# Shaping a nanobody to a SWIM-type domain-containing protein

A tyrosine stands out from a strand of the target, offering a ring to pack against and a hydroxyl for hydrogen bonds. Neighbouring strands and a helix complete this site on a SWIM-type domain-containing protein from Candidatus Verstraetearchaeota archaeon.

Target: MRDYSENVEVLLKVREELERAGDLKAKVKELERRFGTRIIKGYEAAIEGCVKKYKFMPSGRVVWIVVGKEREYLVYPLTYCHCEDFYLNVVIRGKVEGCYHIFAQMIADILKKYDEVVADDGSFFKFIKEWKKVIV

Starting nanobody: QVKLQESGGGLVQPGESLTLSCAVSVRISDFNSMGWYRQAPGKQREMVASIFRNGNTNYLDSVKGRFTVSRDNTKNTVKLQMNSLKPEDTAIYYCNAAELRGFRASQYWGQGTQVTVSS

Predicted starting complex, target first:
């Protein structure tokens, strides 16, 4: 069993719990006991409009970006974020299942509280290539 | 500053047509995509139609065959022809433009125009 699949299973269950919640804010506060301030920060980022969804057509390819204070972060839902917290605390140390950007994207998608940008597939490769130059 | 201004909304009967227009304060050929979103009361905003720099279009499934998006780069306008209107098309319609520059994107919105289809 791969370690990242265990993280994905935990995060899938979190998403299901949030989707079923009658009061999502209250559920996020309940989950703080398990996930610490990262899930609270994720909720705050989502409701403050820090999550962007880029959809490229006709392929349907989606890129999720979470806007931080100093930079933007590329997020692969449930699985990966390019941020230092994800690398150090999820991948290397194994202390937590996700960074706050992972939770922000998850919550924003559930609430449909994101900025959506639609563009053509020709734009995708230029966009992601330039994005990778900034992610060091 | 980029400004988008919609016009052409109004109250119509089912089966009638409307043409929405969006006037843009800058050259629209520079945008990667332009189009129309709508938001009905109590619902999330949804993409209705997009037109890309290369001329290709994309439509919400429920409006395909009824709505047509087009642009006029000379007049800096984008239009939405809405035919066979239904009560479920009732919403505020927003003009949208997106520009991808390097690793970032800028998105611009109009103020919206109300379309109401009586039931």
């Amino acid at each position: 069993m791969r370690d990242y699949s265990e993280n994905v299973e935990v995060l899938l269950k979190v998403r299901e719990e949030l989707e079923r919640a009658g009061d999502l804010k209250a559920k996020v506060k309940e989950l703080e006991r398990r996930f610490g301030t990262r899930i609270i920060k994720g909720y705050e980022a989502a409701i403050e409009g820090c999550v962007k969804k880029y959809k490229f057509m006709p392929s349907g390819r989606v890129v999720w970006i979470v806007v931080g204070k100093e930079r933007e972060y590329l997020v692969y839902p449930l699985t990966y974020c390019h941020c230092e917290d994800f690398y150090l605390n999820v991948v290397i140390r194994g202390k937590v299942e996700g960074c706050y950007h992972i939770f922000a994207q998850m919550i924003a998608d559930i609430l449909k509280k994101y900025d959506e940008v639609v563009a053509d597939d020709g734009s995708f490769f230029k966009f992601i290539k330039e994005w990778k130059k900034v992610i060091v | 500053q980029v400004k988008l201004q919609e016009s052409g909304g109004g109250l119509v009967q089912p089966g009638e047509s409307l043409t929405l227009s969006c006037a843009v304060s800058v050259r629209i050929s520079d945008f990667n995509s332009m189009g129309w979103y709508r938001q009905a009361p109590g619902k999330q905003r949804e993409m209705v139609a997009s037109i890309f720099r290369n001329g290709n279009t994309n439509y919400l499934d429920s409006v395909k065959g009824r709505f047509t998006v087009s642009r006029d780069n000379t007049k800096n306008t984008v239009k939405l022809q809405m035919n066979s209107l239904k009560p479920e098309d009732t919403a505020i319609y927003y003009c949208n433009a997106a520009e991808l520059r390097g690793f970032r994107a800028s998105q611009y919105w109009g103020q919206g125009t109300q379309v109401t289809v009586s039931s």

Every structure here is predicted, and every verdict on binding is computed from those structures rather than measured. Numbering runs sequentially along each chain, without an antibody scheme.

At the start, the binder's CDR3 lies against the target's Tyr54 and the helix bearing Glu130 and Trp131, while CDR2 covers Met57 and Val118 to Asp120. Each trial alters the incumbent, the best design so far.

## Trial 1: F103R

The predicted affinity of the F103R variant comes out ahead of the starting design's. The binder's Phe103, in CDR3, packs on the target's Glu130, Trp131 and Val134. Arginine keeps these contacts, and its backbone adds a hydrogen bond to Trp131. Its long stem and positive tip may suit this partly greasy, partly acidic surface. The change is kept.

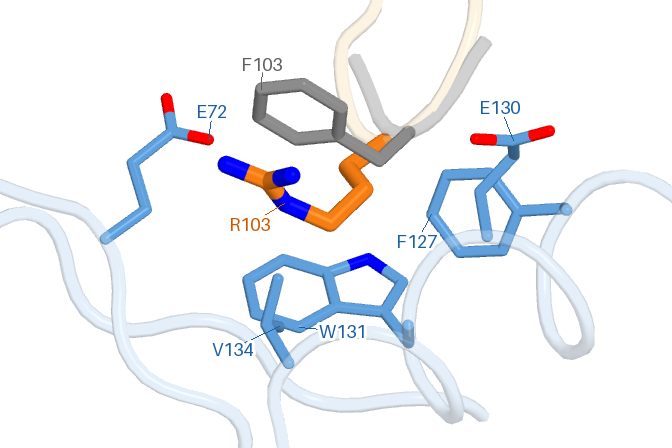
F103R beside the target's Glu130, Trp131 and Val134, with the old side chain gray, the new one orange and target residues blue. These views use one predicted model apiece and draw its polar contacts as dashes; a bond that most other predictions lack is treated as absent in the text.

## Trial 2: A98Y and A105V

Introduced into the incumbent, A98Y and A105V produce a large loss in predicted binding. In CDR3, Ala98 grazes the target's Val117, and Ala105 rests on Tyr54 and Val117. The variant has no reliable pose. Crowding is plausible, though either enlargement could be responsible.

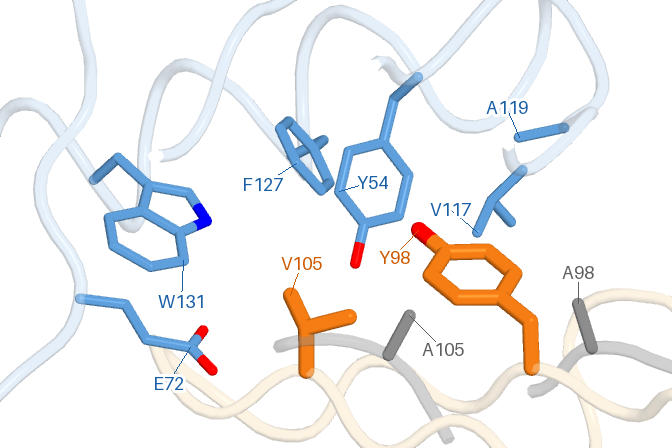
A98Y and A105V near the target's Tyr54 and Val117.

## Trial 3: F52Y and R103Y

F52Y with R103Y is a major setback for predicted binding. The binder's Phe52, in CDR2, covers the target's Met57, Val118, Ala119 and Asp120, while Arg103 lies along the helix. With both tyrosines, the modelled complex becomes uncertain, leaving no dependable contacts to say which is at fault.

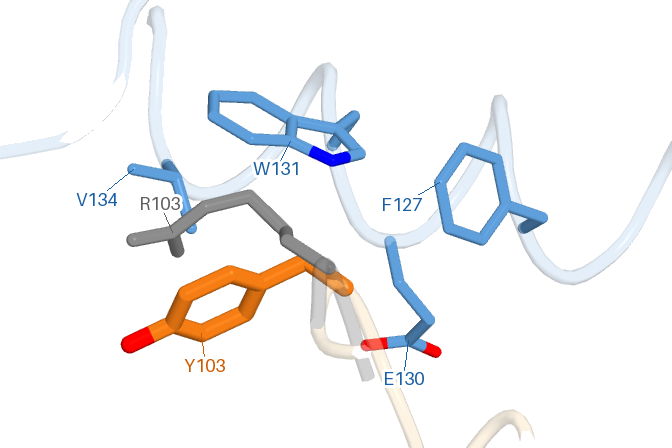
R103Y beside the target's Phe127, Glu130, Trp131 and Val134.

## Trial 4: S50Q and L100T

The S50Q and L100T variant falls far behind the incumbent in predicted affinity. Ser50 in CDR2 only brushes the target's Val118, whereas Leu100 in CDR3 nestles against Phe56, Ala119 and Phe127. No convincing pose emerges. Shortening the leucine may cost hydrophobic packing, but the longer glutamine could also contribute.

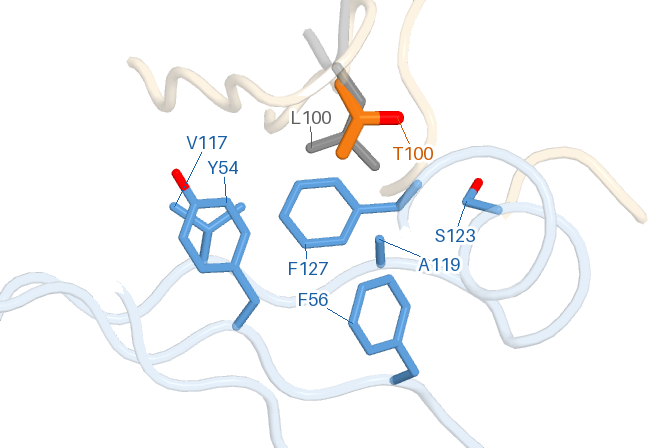
L100T near the target's Phe56, Ala119 and Phe127.

## Trial 5: L100S

L100S produces a steep loss in predicted binding. This change alone is enough to leave the binder without a trustworthy pose. A small, polar serine presumably cannot replace leucine's cover over the target's Phe56, Ala119 and Phe127.

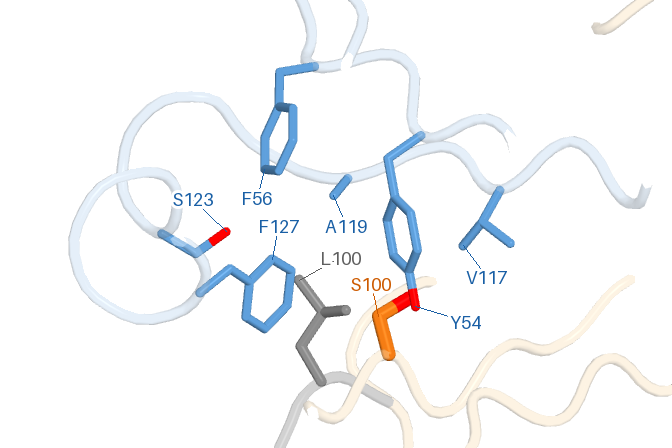
L100S near the target's Phe56, Ala119 and Phe127.

## Trial 6: I28T

I28T is roughly neutral for predicted binding. Neither isoleucine nor threonine at this CDR1 position makes lasting contact with the target, which probably explains the indifference. The incumbent remains the F103R design.

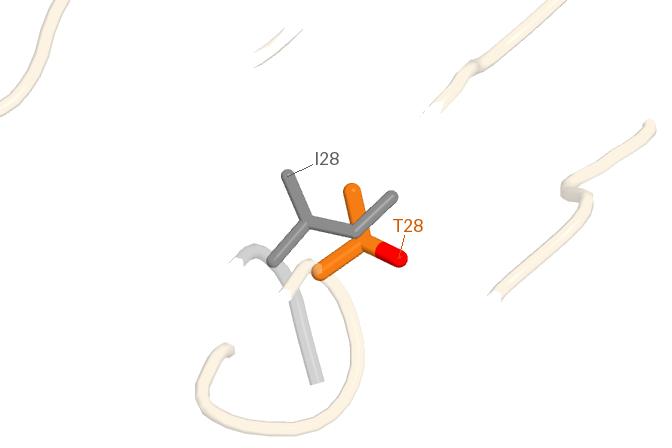
I28T, with no target residue close enough to draw.

## Trial 7: F52H

In predicted affinity, F52H comes out behind the incumbent. Histidine keeps Phe52's contacts with the target's Ala119 and Asp120 and hydrogen bonds to the Asp120 backbone, but it lets go of Met57 and Val118. The new bond apparently does not repay the lost hydrophobic packing.

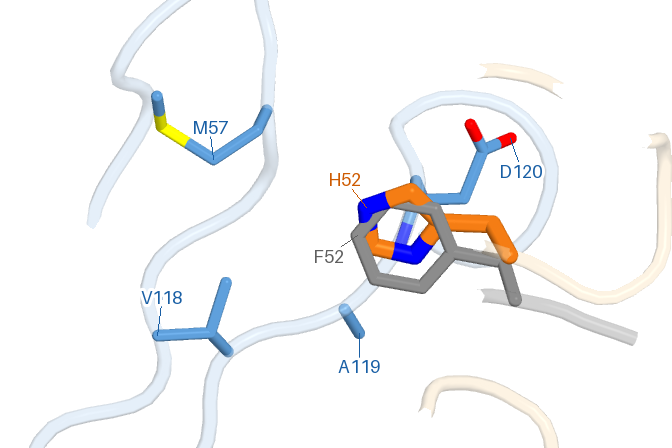
F52H beside the target's Met57, Val118, Ala119 and Asp120.

## Trial 8: S50N and Q107N

S50N and Q107N together produce a gain in predicted binding. Asn50, like serine, only skims the target's Val118. In CDR3, Asn107 preserves glutamine's packing on Val117 and its bond to the Glu116 backbone, and it also packs on and hydrogen bonds to Asp115.

The binder's framework joins in: Tyr37 packs on and bonds to Glu116, and Trp109 bonds to Asp115. This network seems to outweigh the loss of the binder's Arg104 salt bridge to Glu72 and of hydrogen bonds from its Ser33 and Gln44. Neither change is isolated, and both carry forward.

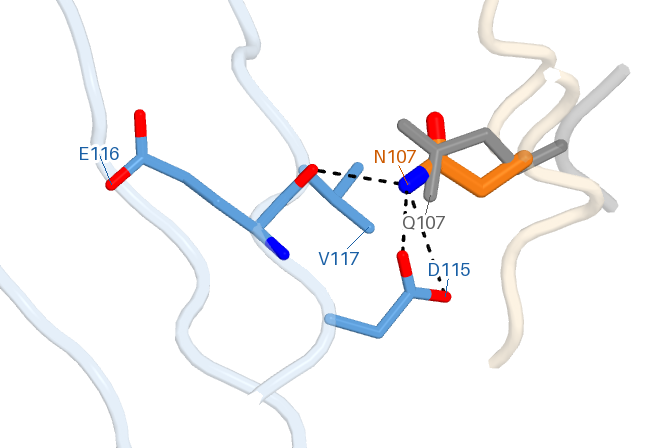
Q107N beside the target's Asp115, Glu116 and Val117.

## Trial 9: N58F and A105V

N58F with A105V is a setback for predicted binding. In CDR2, Phe58 extends asparagine's contact with the target's Met57 to Pro58. Val105, however, keeps Tyr54 and loses Val117, and the binder's Leu100 slips off Tyr54, which it touches in the incumbent. Valine may unseat CDR3, although the phenylalanine cannot be cleared.

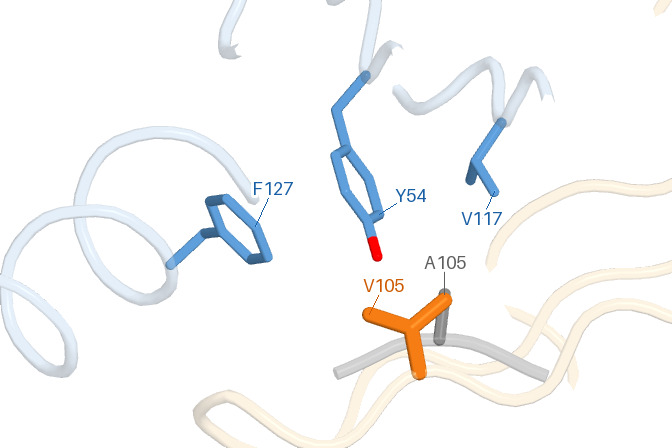
A105V near the target's Tyr54, Val117 and Phe127.

## Trial 10: G102S and A105S

The G102S and A105S variant trails the incumbent by a wide margin in predicted affinity. In CDR3, Ser102 packs on the target's Glu130, which glycine scarcely reaches. Ser105 gains hydrogen bonds to Tyr54 and, through its backbone, Lys52, but loses Val117. These contacts hardly explain so large a drop; the loop may need glycine's flexibility.

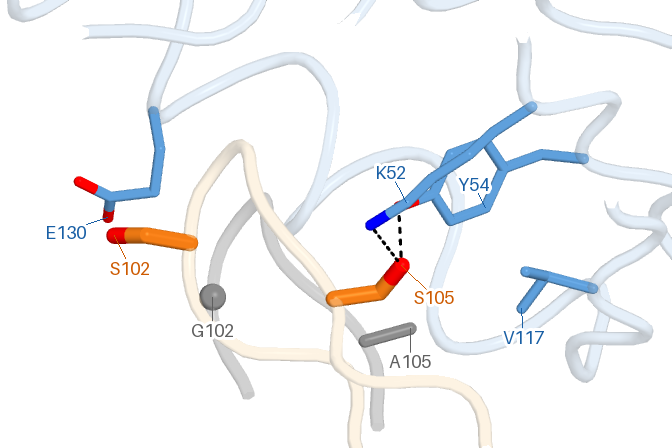
G102S and A105S near the target's Lys52, Tyr54, Val117 and Glu130.

## Trial 11: N58D

N58D produces a large loss in predicted binding. Aspartate still packs on the target's Met57, but a charge beside that nonpolar side chain is probably costly. Farther away, the binder's Tyr37 stops packing on Glu116 and its Trp109 loses the Asp115 bond, while Asn32 and Ser33 in CDR1 gain hydrogen bonds.

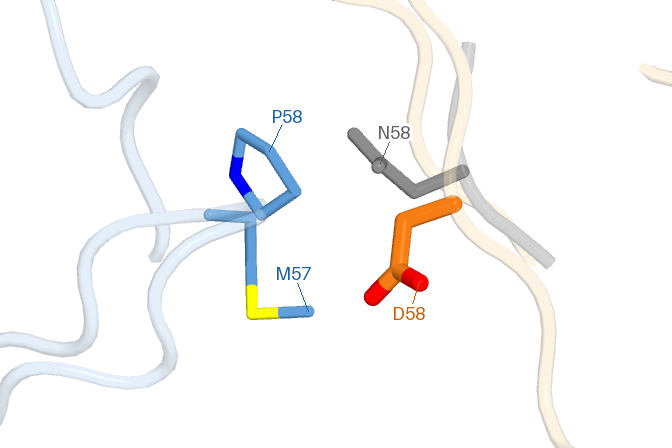
N58D beside the target's Met57 and Pro58.

## Trial 12: L100D and R103N

L100D with R103N sets predicted binding back. Asp100 keeps the target's Phe127 and forms a salt bridge with Lys126, but gives up Tyr54. Asn103 retains only Glu130, losing Trp131, Val134 and the Glu72 salt bridge that arginine makes in the incumbent. Reduced packing on the aromatic rings is a likely cost.

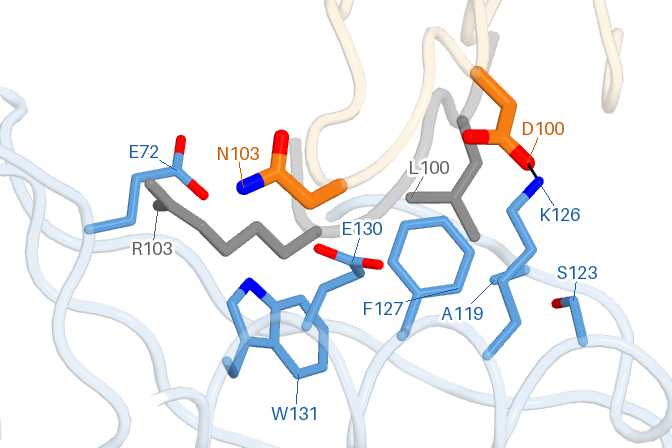
L100D and R103N near the target's Glu72, Lys126, Phe127, Glu130 and Trp131.

## Trial 13: F52M and G102L

The predicted affinity of the F52M and G102L variant comes out far behind the incumbent's. Like histidine earlier, Met52 holds the target's Ala119 and Asp120 but misses Met57 and Val118. Leu102 packs on Glu130. Losing either the broad ring or the flexible glycine could account for the result.

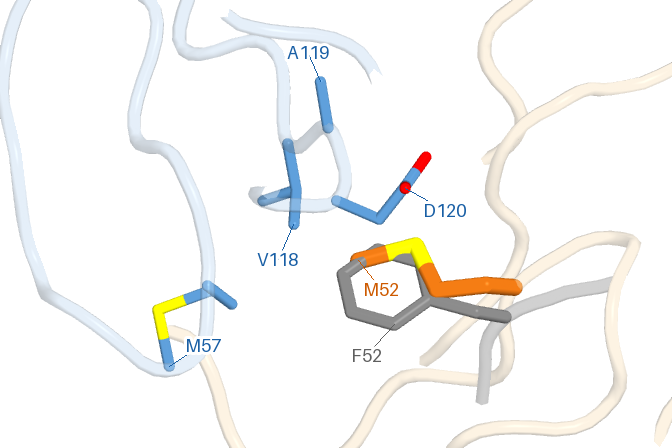
F52M beside the target's Met57, Val118, Ala119 and Asp120.

## Trial 14: L100F and R103P

L100F and R103P produce a gain in predicted binding. Phe100 keeps leucine's contacts with the target's Tyr54 and Phe127 and adds Val117 and Ala119. Pro103 gives up Val134 and the Glu72 salt bridge, but packs on Phe127, Glu130 and Trp131, and its backbone bonds to Tyr54.

The binder's Met47, Asn50 and Asn58 also gain packing on Met57, Val118 and Pro58, respectively. A better-filled hydrophobic patch and a stiffer loop may both help. The pair is kept, with the credit undivided.

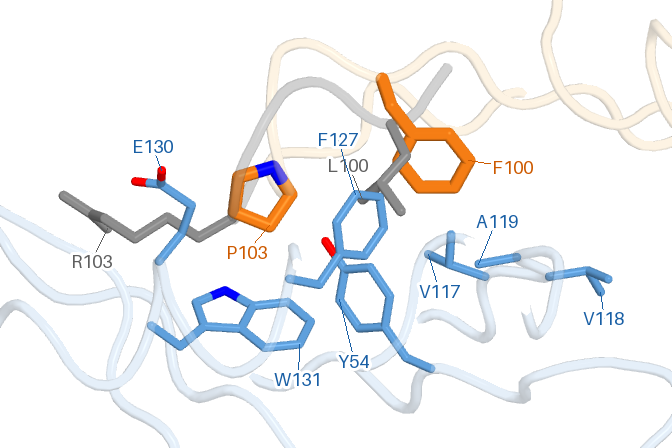
L100F and R103P among the target's Tyr54, Val117, Ala119, Phe127, Glu130 and Trp131.

## Trial 15: S33Y and A105M

S33Y with A105M is a severe setback for predicted binding. Ser33 in CDR1 lightly touches the target's Val118, while Ala105 packs on Tyr54 and Val117 and bonds through its backbone to Lys52 and Tyr54. The variant finds no credible pose, perhaps because one or both larger side chains lack room.

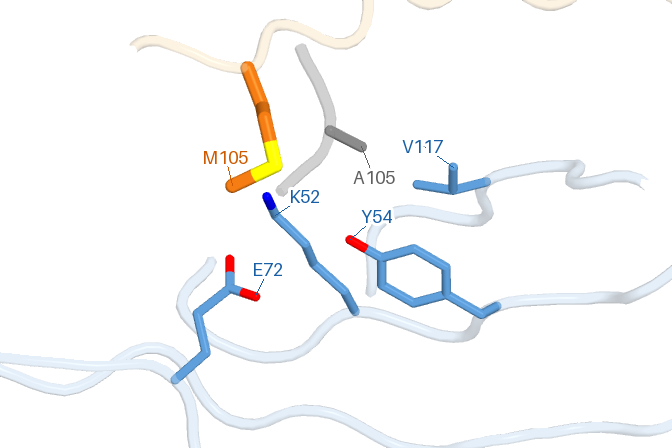
A105M, laid onto the earlier design's pose, near the target's Lys52, Tyr54, Glu72 and Val117.

## What this target wants

The best design comes from trial 14 and carries S50N, L100F, R103P and Q107N. It has a confidently modelled interface and is predicted to bind far better than the start.

Final nanobody: QVKLQESGGGLVQPGESLTLSCAVSVRISDFNSMGWYRQAPGKQREMVANIFRNGNTNYLDSVKGRFTVSRDNTKNTVKLQMNSLKPEDTAIYYCNAAEFRGPRASNYWGQGTQVTVSS

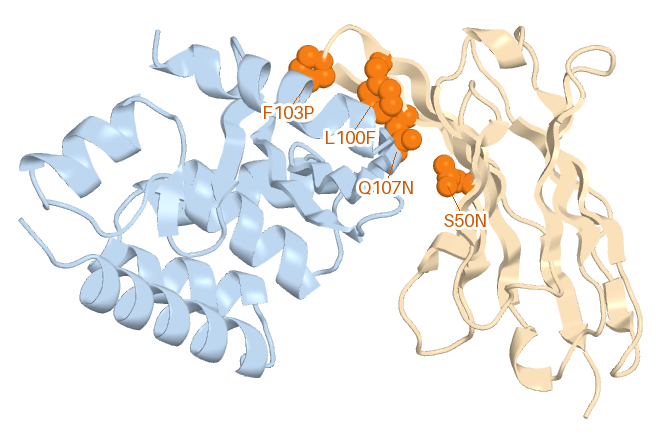
The final complex, with the target pale blue, the binder pale orange and side chains that differ from the start as orange spheres.

The predictions favor a large hydrophobic residue at binder position 100, against the target's Tyr54, Val117, Ala119 and Phe127, and phenylalanine at binder position 52, spanning Met57 and Val118 to Asp120. Position 103 does well packed against the target's helix, with proline alongside Phe100 in the best design. The target's acidic Asp115 and Glu116 suit hydrogen-bond donors, supplied by the binder's Asn107, Trp109 and Tyr37.

The predictions also favor keeping the binder's Ala105 and Gly102 small, although both are only ever changed in pairs, and leaving Asn58 uncharged. They argue against small polar residues at position 100, and against trading hydrophobic packing for an extra hydrogen bond or salt bridge.